Binder design against RAD52 motif-containing protein 1

The target, RAD52 motif-containing protein 1 from Percomorphaceae (possibly a single domain of it): MEAEVVDFRVPVESNKTVLVWDIPPTHGEAHIHAQLHAVFSSFGPVYLLKVSPNAPLHPPGFYALIKFFSAAHAAAAQRITDGRPLLDDSPLKTQ

The starting antibody Fv, numbered sequentially along each chain: VH: EVQLVESGGGLVQPGGSLRLSCAASGFDISYYRIHWVRQAPGKGLEWVASINASRGTTYYADSVKGRFTISADTSKNTAYLQMNSLRAEDTAVYYCARGSLGFPLTPAYWGQGTLVTVSS VL: DIQMTQSPSSLSASVGDRVTITCRASQSIDIFLAWYQQKPGKAPKLLIYSASRLESGVPSRFSGSRSGTDFTLTISSLQPEDFATYYCQQAYSTPLTFGQGTKVEIK

Computed backbone of the complex, before any changes:
């Protein structure tokens, strides 16, 4: 019995990670990744940015995990981006 | 290469109409916000209108609301500005511009502009 | 509406000078501020977005900073190609609004 390849989940630790959720499926995953990278890298260096589709029984869409090297940059990013229509006309949802 | 080319400017009498076109190439306008910004001779920059082509959402400056209509035809990769009931103070160079990736309210790529002159 | 008050309206400077242009927003716009350069007969060119981020291809002598609602564009050593008019623009909400411009002229 082997190691089956499983979805890798970026560990949601702590004060260095920002979750972006409820991203509409208006455009593809690669475009969403590029947009989020442009937005979030403006707050400081980004260690990891992963965009994932929502689970099959949920409405179509995406969520993303963004890990910074600095907790202060992550906190600023979350505070400034939450509620802002930075990807489209819908308010961005971050925590 | 990202390009935006405006056309349709010209001389028109007060009360007249013009339709400006903004032909985009090198990107799909349905992915970005498109803005119209104008500049009267010797004056600063004034935002006129914006569109999110994928959602059909439009926004207008108060000075043009009810007279101008922004639209897009994604199959032609072109945005338009229909200008009705034109006034002398609408005389300006009209630029179209694309929002930046991740910052839709920051016009990052601009066309060369097209001149609209409203005069008797 | 968010007003952007830009100063000075014009300035004269020599090649090699350090030039500073300021812009004040009438209310909080967080980091959502852009700077543009415009030469006569040309469209504006984006220099700085997000208050302090250089657009690709913009020389490193240009920098932007923020303190509250006060924003500054700095050219550390003015070059001949930098004589132009500069505009700030808030990218926080519609209606988009620009400062009135700063003309940088050769002394």
């Amino acid at each position: 019995m082997e190691a089956e390849v499983v979805d890798f989940r970026v560990p949601v630790e702590s004060n260095k990670t920002v979750l972006v959720w409820d991203i509409p499926p208006t455009h593809g995953e690669a475009h969403i990744h590029a947009q989020l990278h442009a937005v979030f890298s403006s707050f400081g260096p980004v260690y990891l940015l992963k965009v994932s589709p929502n689970a099959p029984l949920h409405p179509p869409g995406f969520y993303a995990l963004i890990k910074f090297f600095s907790a202060a940059h992550a906190a600023a990013a979350q505070r400034i981006t939450d509620g802002r229509p930075l990807l489209d006309d819908s308010p961005l949802k971050t925590q | 290469e990202v390009q935006l080319v405006e056309s349709g400017g010209g001389l028109v009498q007060p009360g007249g109409s013009l339709r400006l076109s903004c032909a985009a190439s090198g990107f799909d306008i349905s992915y970005y916000r498109i803005h119209w910004v104008r500049q009267a001779p010797g004056k600063g920059l004034e935002w006129v209108a914006s569109i999110n082509a994928s959602r059909g959402t439009t926004y207008y400056a108060d000075s043009v609301k009810g007279r101008f209509t922004i639209s897009a035809d994604t199959s032609k990769n072109t945005a338009y500005l229909q200008m009705n009931s034109l006034r002398a103070e609408d005389t300006a160079v009209y630029y179209c511009a694309r929002g930046s990736l991740g910052f839709p309210l920051t016009p990052a790529y601009w066309g060369q502009g097209t001149l609209v002159t409203v005069s008797s | 509406d968010i007003q952007m008050t830009q100063s000075p309206s014009s300035l004269s400077a020599s090649v090699g000078d350090r030039v500073t242009i300021t812009c004040r927003a009438s209310q909080s716009i967080d980091i959502f501020l852009a700077w543009y350069q415009q030469k006569p007969g040309k469209a504006p060119k984006l220099l700085i977005y997000s208050a302090s981020r250089l657009e690709s291809g913009v020389p490193s002598r240009f920098s932007g900073s923020r303190s509250g609602t006060d924003f500054t564009l700095t050219i550390s050593s003015l070059q001949p190609e930098d004589f132009a008019t500069y505009y700030c623009q808030q990218a926080y909400s519609t209606p988009l609004t620009f400062g009135q411009g700063t003309k940088v002229e050769i002394k």

All structures and outcomes here were computed, with each swap judged at a predicted interface rather than measured.

Trial 1. Heavy S54->H + heavy R55->K + heavy F103->Q was predicted to weaken binding. In CDR-H2, the histidine settled against target T26, while the lysine kept the arginine's salt bridge to target D88 and added a hydrogen bond to target S90. In CDR-H3, heavy F103 had rested on the helical target residue V39, whereas glutamine only grazed target S42. Losing that hydrophobic contact was the likeliest cost, although the swaps were not tested separately. The starting design remained the current lead.

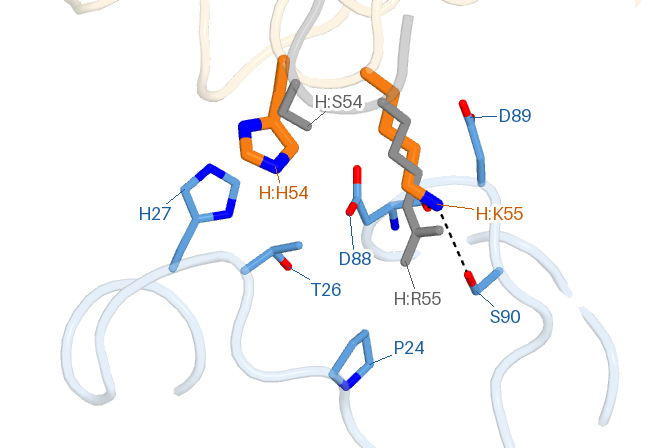
Heavy R55->K and heavy S54->H near target T26, H27, D88 and S90, with old side chains in gray, new ones in orange and target residues in blue. Dashes in these pictures mark polar contacts in a single prediction; the description keeps to bonds found in a majority of the models.

Trial 2. With heavy N52->G + light R53->Y + light Y92->W, predicted binding fell sharply. Heavy N52 had hydrogen-bonded to target D89, light R53 in CDR-L2 to the backbone of target S41, and light Y92 in CDR-L3, through its own backbone, to target R84. The variant could not be placed reliably on the target, so its contacts could not identify the responsible swap. It was set aside.

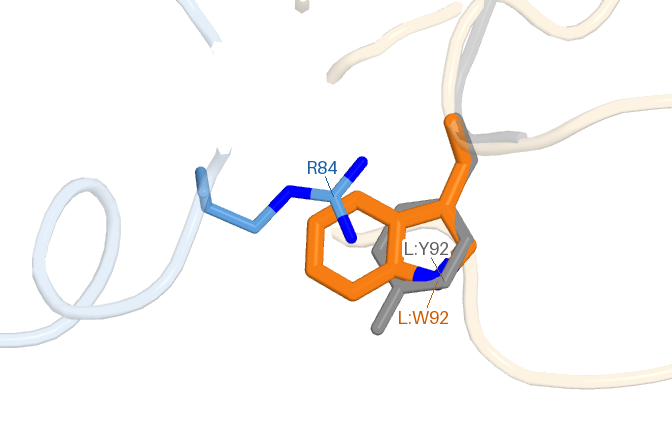
Light Y92->W beside target R84, with the variant laid onto the earlier design's pose.

Trial 3. Heavy Y31->L + heavy Y32->F + heavy N52->S was predicted to strengthen binding. In CDR-H1, leucine kept the tyrosine's contacts with target H27 and H31 and added a backbone hydrogen bond to the latter. Phenylalanine lay against target H31, which heavy Y32 had only brushed. The serine hydrogen-bonded to target D88 in place of D89, and heavy Y59 lost its bond to target D89. A closer nonpolar fit around the target histidines may explain the gain. All three swaps entered the current lead.

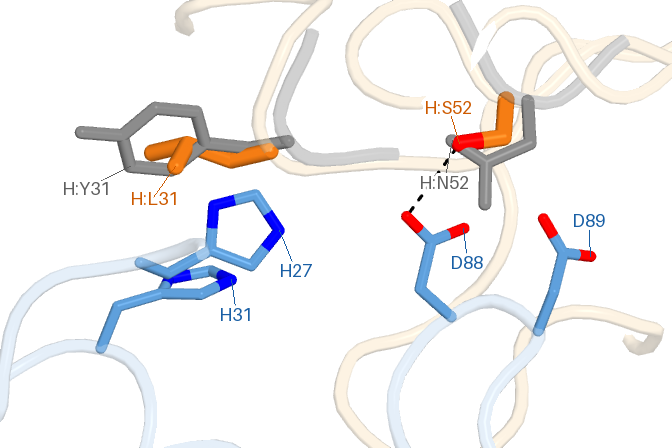
Heavy Y31->L and heavy N52->S with target H27, H31, D88 and D89.

Trial 4. Heavy S30->D + light D30->E improved predicted binding. Heavy position 30, which only skimmed target H27 in the current lead, now made a backbone hydrogen bond to it. In CDR-L1, glutamate kept the contact with target I80 and formed a salt bridge with target R79, plausibly because it is one carbon longer than aspartate. Heavy F103 also reached target A38, and light R53 bonded to the backbone of target S41. Both swaps were carried forward.

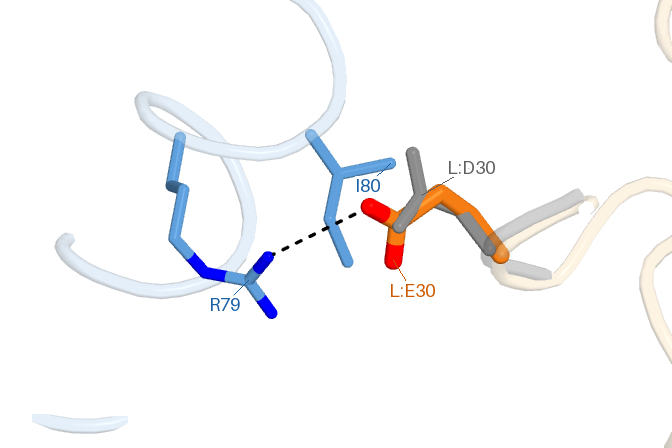
Light D30->E beside target R79 and I80.

Trial 5. Weaker binding was predicted for light R53->S + light Y92->R. Light R53 had stretched across target S41 and S42, bonding to the S41 backbone, but the short serine scarcely reached S42. The new arginine kept the backbone hydrogen bond to target R84, yet lost the tyrosine's side-chain bond and put positive charge next to positive charge. Heavy F103 also left target A38. Lost reach and repulsion could both have contributed, and the current lead stood.

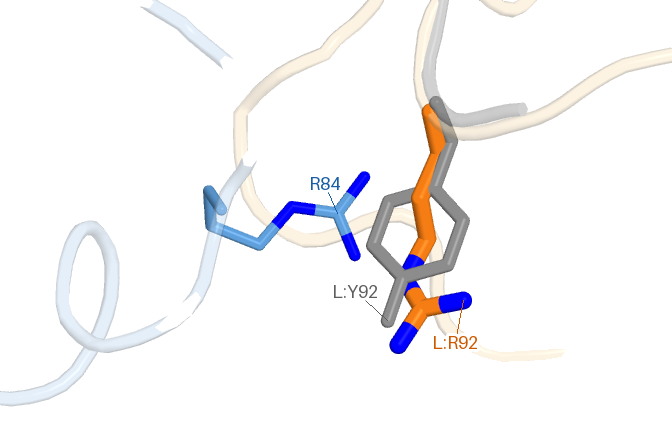
Light Y92->R next to target R84.

Trial 6. Heavy L31->I + heavy S52->D was predicted to weaken binding greatly. The antibody took a different pose. Where leucine had met target H27 and H31, isoleucine met target Y47 and K50, and the aspartate formed a salt bridge with target K50. Heavy S52 had sat near target D88 and D89, so an acid there may have been repelled from the original site. A new salt bridge can therefore accompany a poorer design. Neither swap was kept.

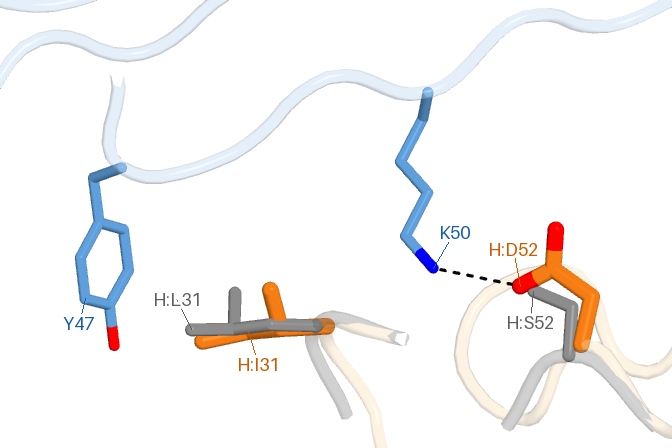
Heavy L31->I and heavy S52->D with target Y47 and K50, the old binder laid onto the new pose.

Trial 7. A large predicted loss of binding followed heavy T57->E + light S50->D. Heavy T57 in CDR-H2 had hydrogen-bonded to target D89, whereas glutamate found no lasting partner, as might be expected of an acid facing an acidic loop. The aspartate in CDR-L2 preserved the serine's hydrogen bond to target S42, and light R53 gained one there too, but light Y92 lost its side-chain bond to target R84. Charge repulsion at heavy 57 seemed the simplest explanation. The current lead was unchanged.

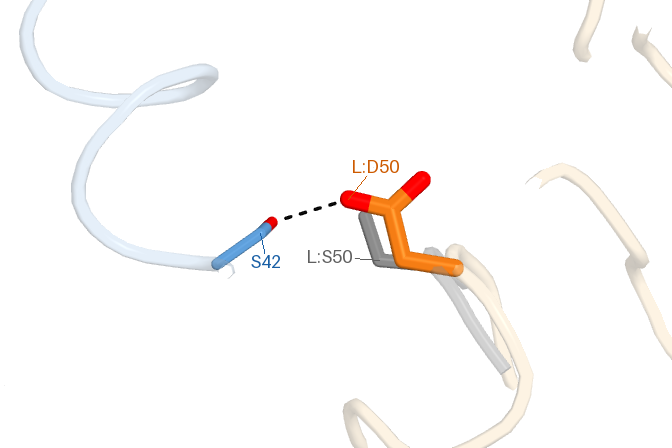
Light S50->D beside target S42.

Trial 8. For heavy L101->F + heavy F103->L, the prediction was much weaker binding. The new phenylalanine kept the leucine's contacts with target A34 and Q35 and extended to target H31. The new leucine, however, held onto nothing, where heavy F103 had covered target A38 and V39. Together with trial 1, this suggested that the ring mattered at position 103, and that moving it elsewhere in CDR-H3 was no substitute. The pair was dropped.

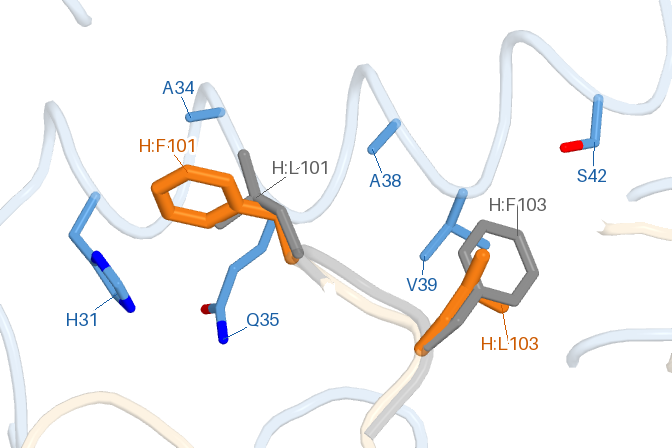
Heavy L101->F and heavy F103->L along target H31, A34, Q35, A38, V39 and S42.

Trial 9. Heavy L31->M + heavy S54->Y + heavy T57->M left predicted binding about the same. Methionine at 31 still touched target H27 and H31, without the backbone hydrogen bond. Tyrosine, unlike the small serine, lay against target T26 and D88, and heavy positions 52 to 54 gained hydrogen bonds to the acidic loop. Meanwhile, methionine at 57 gave up the threonine's bond to target D89, and heavy R33 lost its salt bridge there. Gains and losses apparently cancelled, so the current lead stayed.

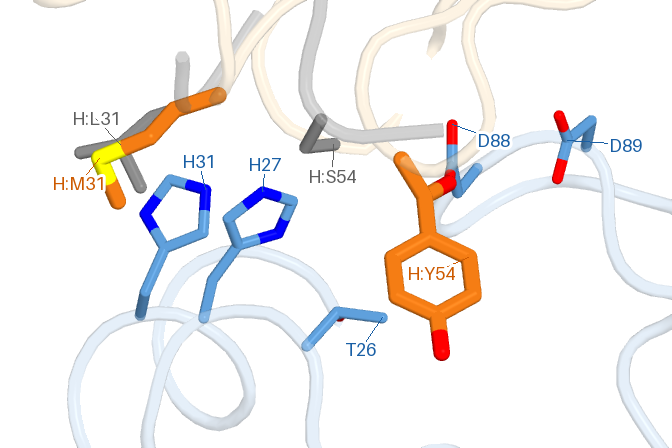
Heavy S54->Y and heavy L31->M with target T26, H27, H31, D88 and D89.

Trial 10. Light I31->P + light Y49->F + light R53->Y was predicted to weaken binding. Light I31 had leaned on target F43, but proline touched target I80 instead. Framework position 49 lost its faint contact with target S42. The tyrosine at 53 bonded to the backbone of target S42 without reaching S41 as arginine had, and light S50 lost its hydrogen bond. A looser hold on this end of the target helix probably contributed. None of these swaps was retained.

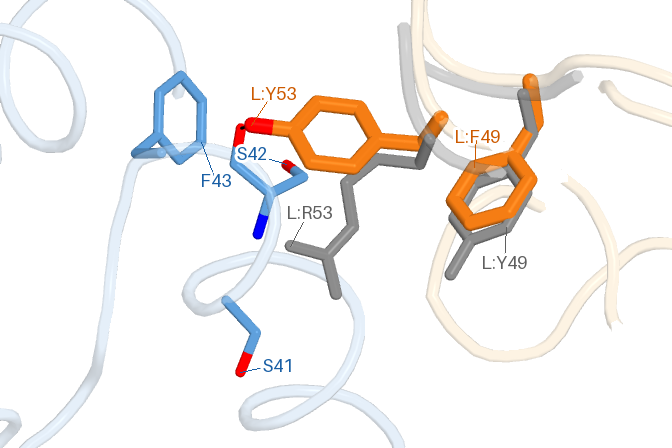
Light R53->Y and light Y49->F near target S41, S42 and F43.

Trial 11. Predicted binding dropped steeply with heavy F32->Y + light F32->Y. Each swap added only a hydroxyl, yet the pose shifted. Heavy position 32 came away from target H31. Light position 32 traded its nonpolar contacts with target I80 and L86 for a hydrogen bond to the I80 backbone, and light Y92 lost its side-chain bond to target R84. These snug sites may have had little room for a polar tip. The current lead kept both phenylalanines.

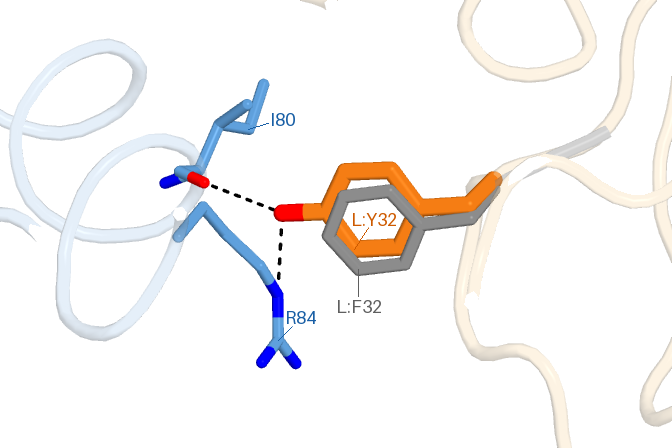
Light F32->Y with target I80 and R84, the old binder laid onto the new pose.

Trial 12. Heavy R55->Y + heavy F103->L was predicted to weaken binding severely. Tyrosine spread over target T26, D88, D89 and S90, where arginine had touched only D88, and heavy P104 also met target D88. Leucine again failed to cover target A38 and V39, merely brushing target L86. The repeated loss pointed toward the missing ring, although removing a positive charge near the acidic loop could also have hurt. The variant was discarded.

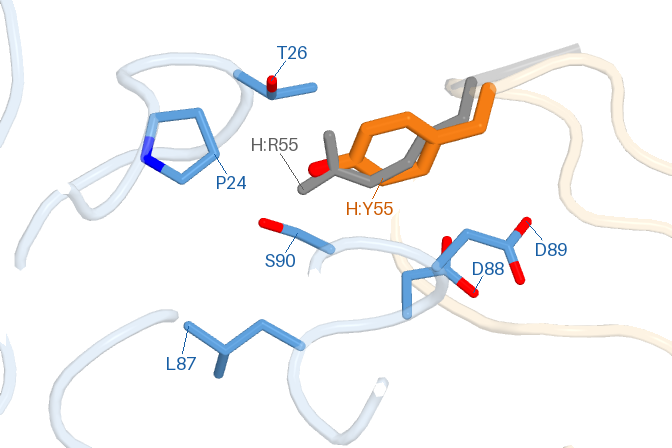
Heavy R55->Y among target T26, D88, D89 and S90.

Trial 13. Heavy R33->L + light Y92->W made little difference to predicted binding. In CDR-H1, leucine rested against target D88 and gave up the salt bridge to target D89, but heavy R55 took over that bridge and heavy Y59 added a hydrogen bond, which may have compensated. Tryptophan kept the backbone bond and close contact with target R84, losing the side-chain bond. Heavy D30 lost its bond to target H27, and heavy F103 left target A38. Tryptophan thus seemed tolerable here, making it a less likely sole cause of the loss in trial 2. The current lead held.

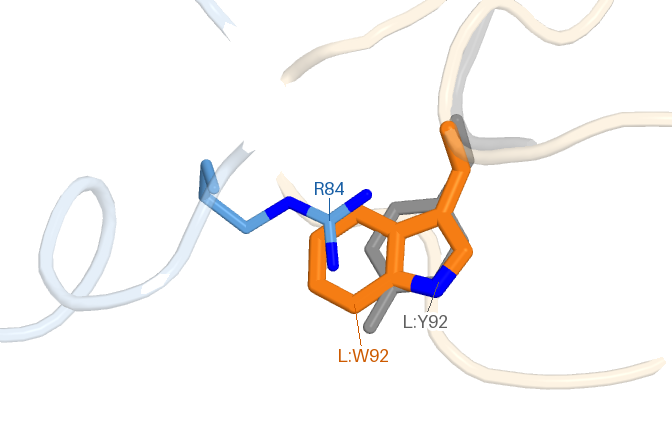
Light Y92->W against target R84.

Trial 14. Stronger binding was predicted for heavy S100->A + heavy L105->W. Neither CDR-H3 position had made lasting contact with the target, and the alanine still made none. Tryptophan, with its large ring and NH donor, hydrogen-bonded to the backbone of target P85 and lay against target D89. Heavy R33 gained a salt bridge to target D88 and heavy R55 one to target D89, while heavy F103 left target A38 and light Y92 lost its side-chain bond. The tryptophan offered the more direct explanation, though the alanine could have influenced loop shape. Both joined the current lead.

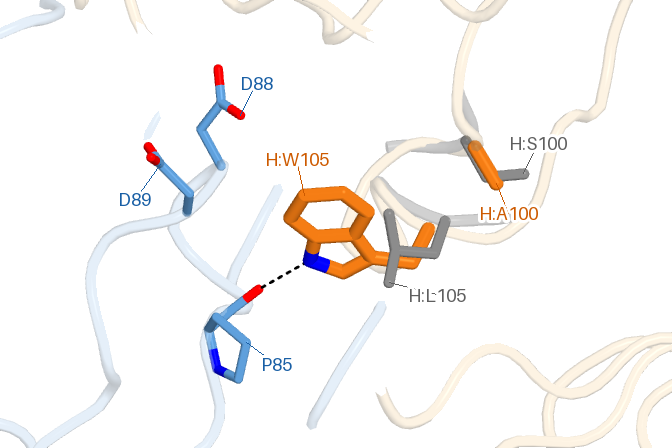
Heavy L105->W and heavy S100->A with target P85, D88 and D89.

Trial 15. Heavy S54->Q + heavy Y59->W + heavy L101->I was predicted to weaken binding substantially. Glutamine exchanged the serine's hydrogen bond to target H27 for one to the backbone of target T26. Tryptophan lost the tyrosine's bond to target D89, while isoleucine met target A34 and Q35 as leucine had. Heavy D30 and L31 also lost their backbone bonds to the target histidines. The scattered loss of hydrogen bonds may have outweighed small gains at target A38 and S41. The current lead was retained.

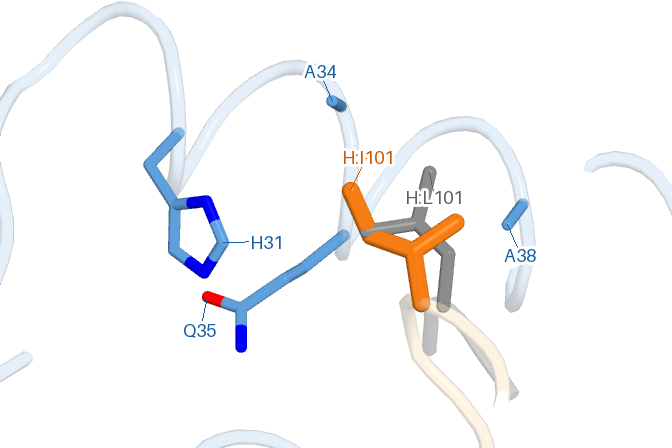
Heavy L101->I beside target H31, A34, Q35 and A38.

The best design was the one from trial 14, with a confidently modelled interface and far stronger predicted binding than the start. It carried heavy S30->D + heavy Y31->L + heavy Y32->F + heavy N52->S + heavy S100->A + heavy L105->W + light D30->E.

Its sequence: VH: EVQLVESGGGLVQPGGSLRLSCAASGFDIDLFRIHWVRQAPGKGLEWVASISASRGTTYYADSVKGRFTISADTSKNTAYLQMNSLRAEDTAVYYCARGALGFPWTPAYWGQGTLVTVSS VL: DIQMTQSPSSLSASVGDRVTITCRASQSIEIFLAWYQQKPGKAPKLLIYSASRLESGVPSRFSGSRSGTDFTLTISSLQPEDFATYYCQQAYSTPLTFGQGTKVEIK

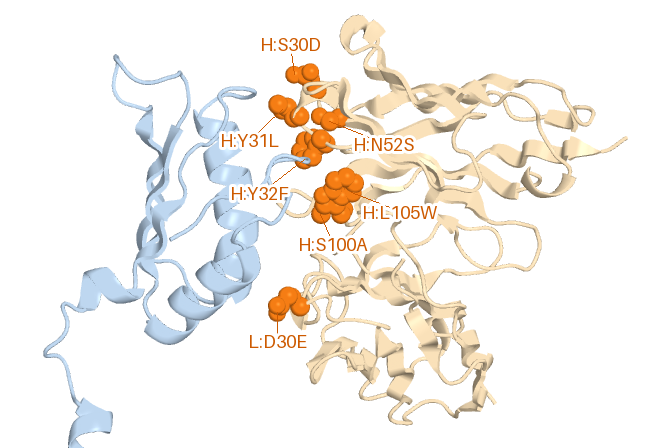
The whole final complex, with the target in pale blue, the binder in pale orange and side chains that differ from the start as orange spheres.

Since swaps always came in groups, the preferences at single positions are inferences. Along the target surface from H27 to F43, the predictions favored nonpolar side chains: heavy L31 and F32 at the histidines, heavy L101 at A34 and Q35, heavy F103 at V39, and light I31 at F43. They favored light S50 and the long light R53 for hydrogen bonds at target S42, light E30 opposite target R79, light F32 over target I80 and L86, and an aromatic at light 92 against target R84. Around target P85 to D89, they favored heavy W105, positive charge from heavy R33 and R55, and hydroxyls from heavy S52, T57 and Y59. They disfavored designs with acids facing target D88 and D89, arginine facing target R84, tyrosine at both positions 32, or no aromatic ring at heavy 103.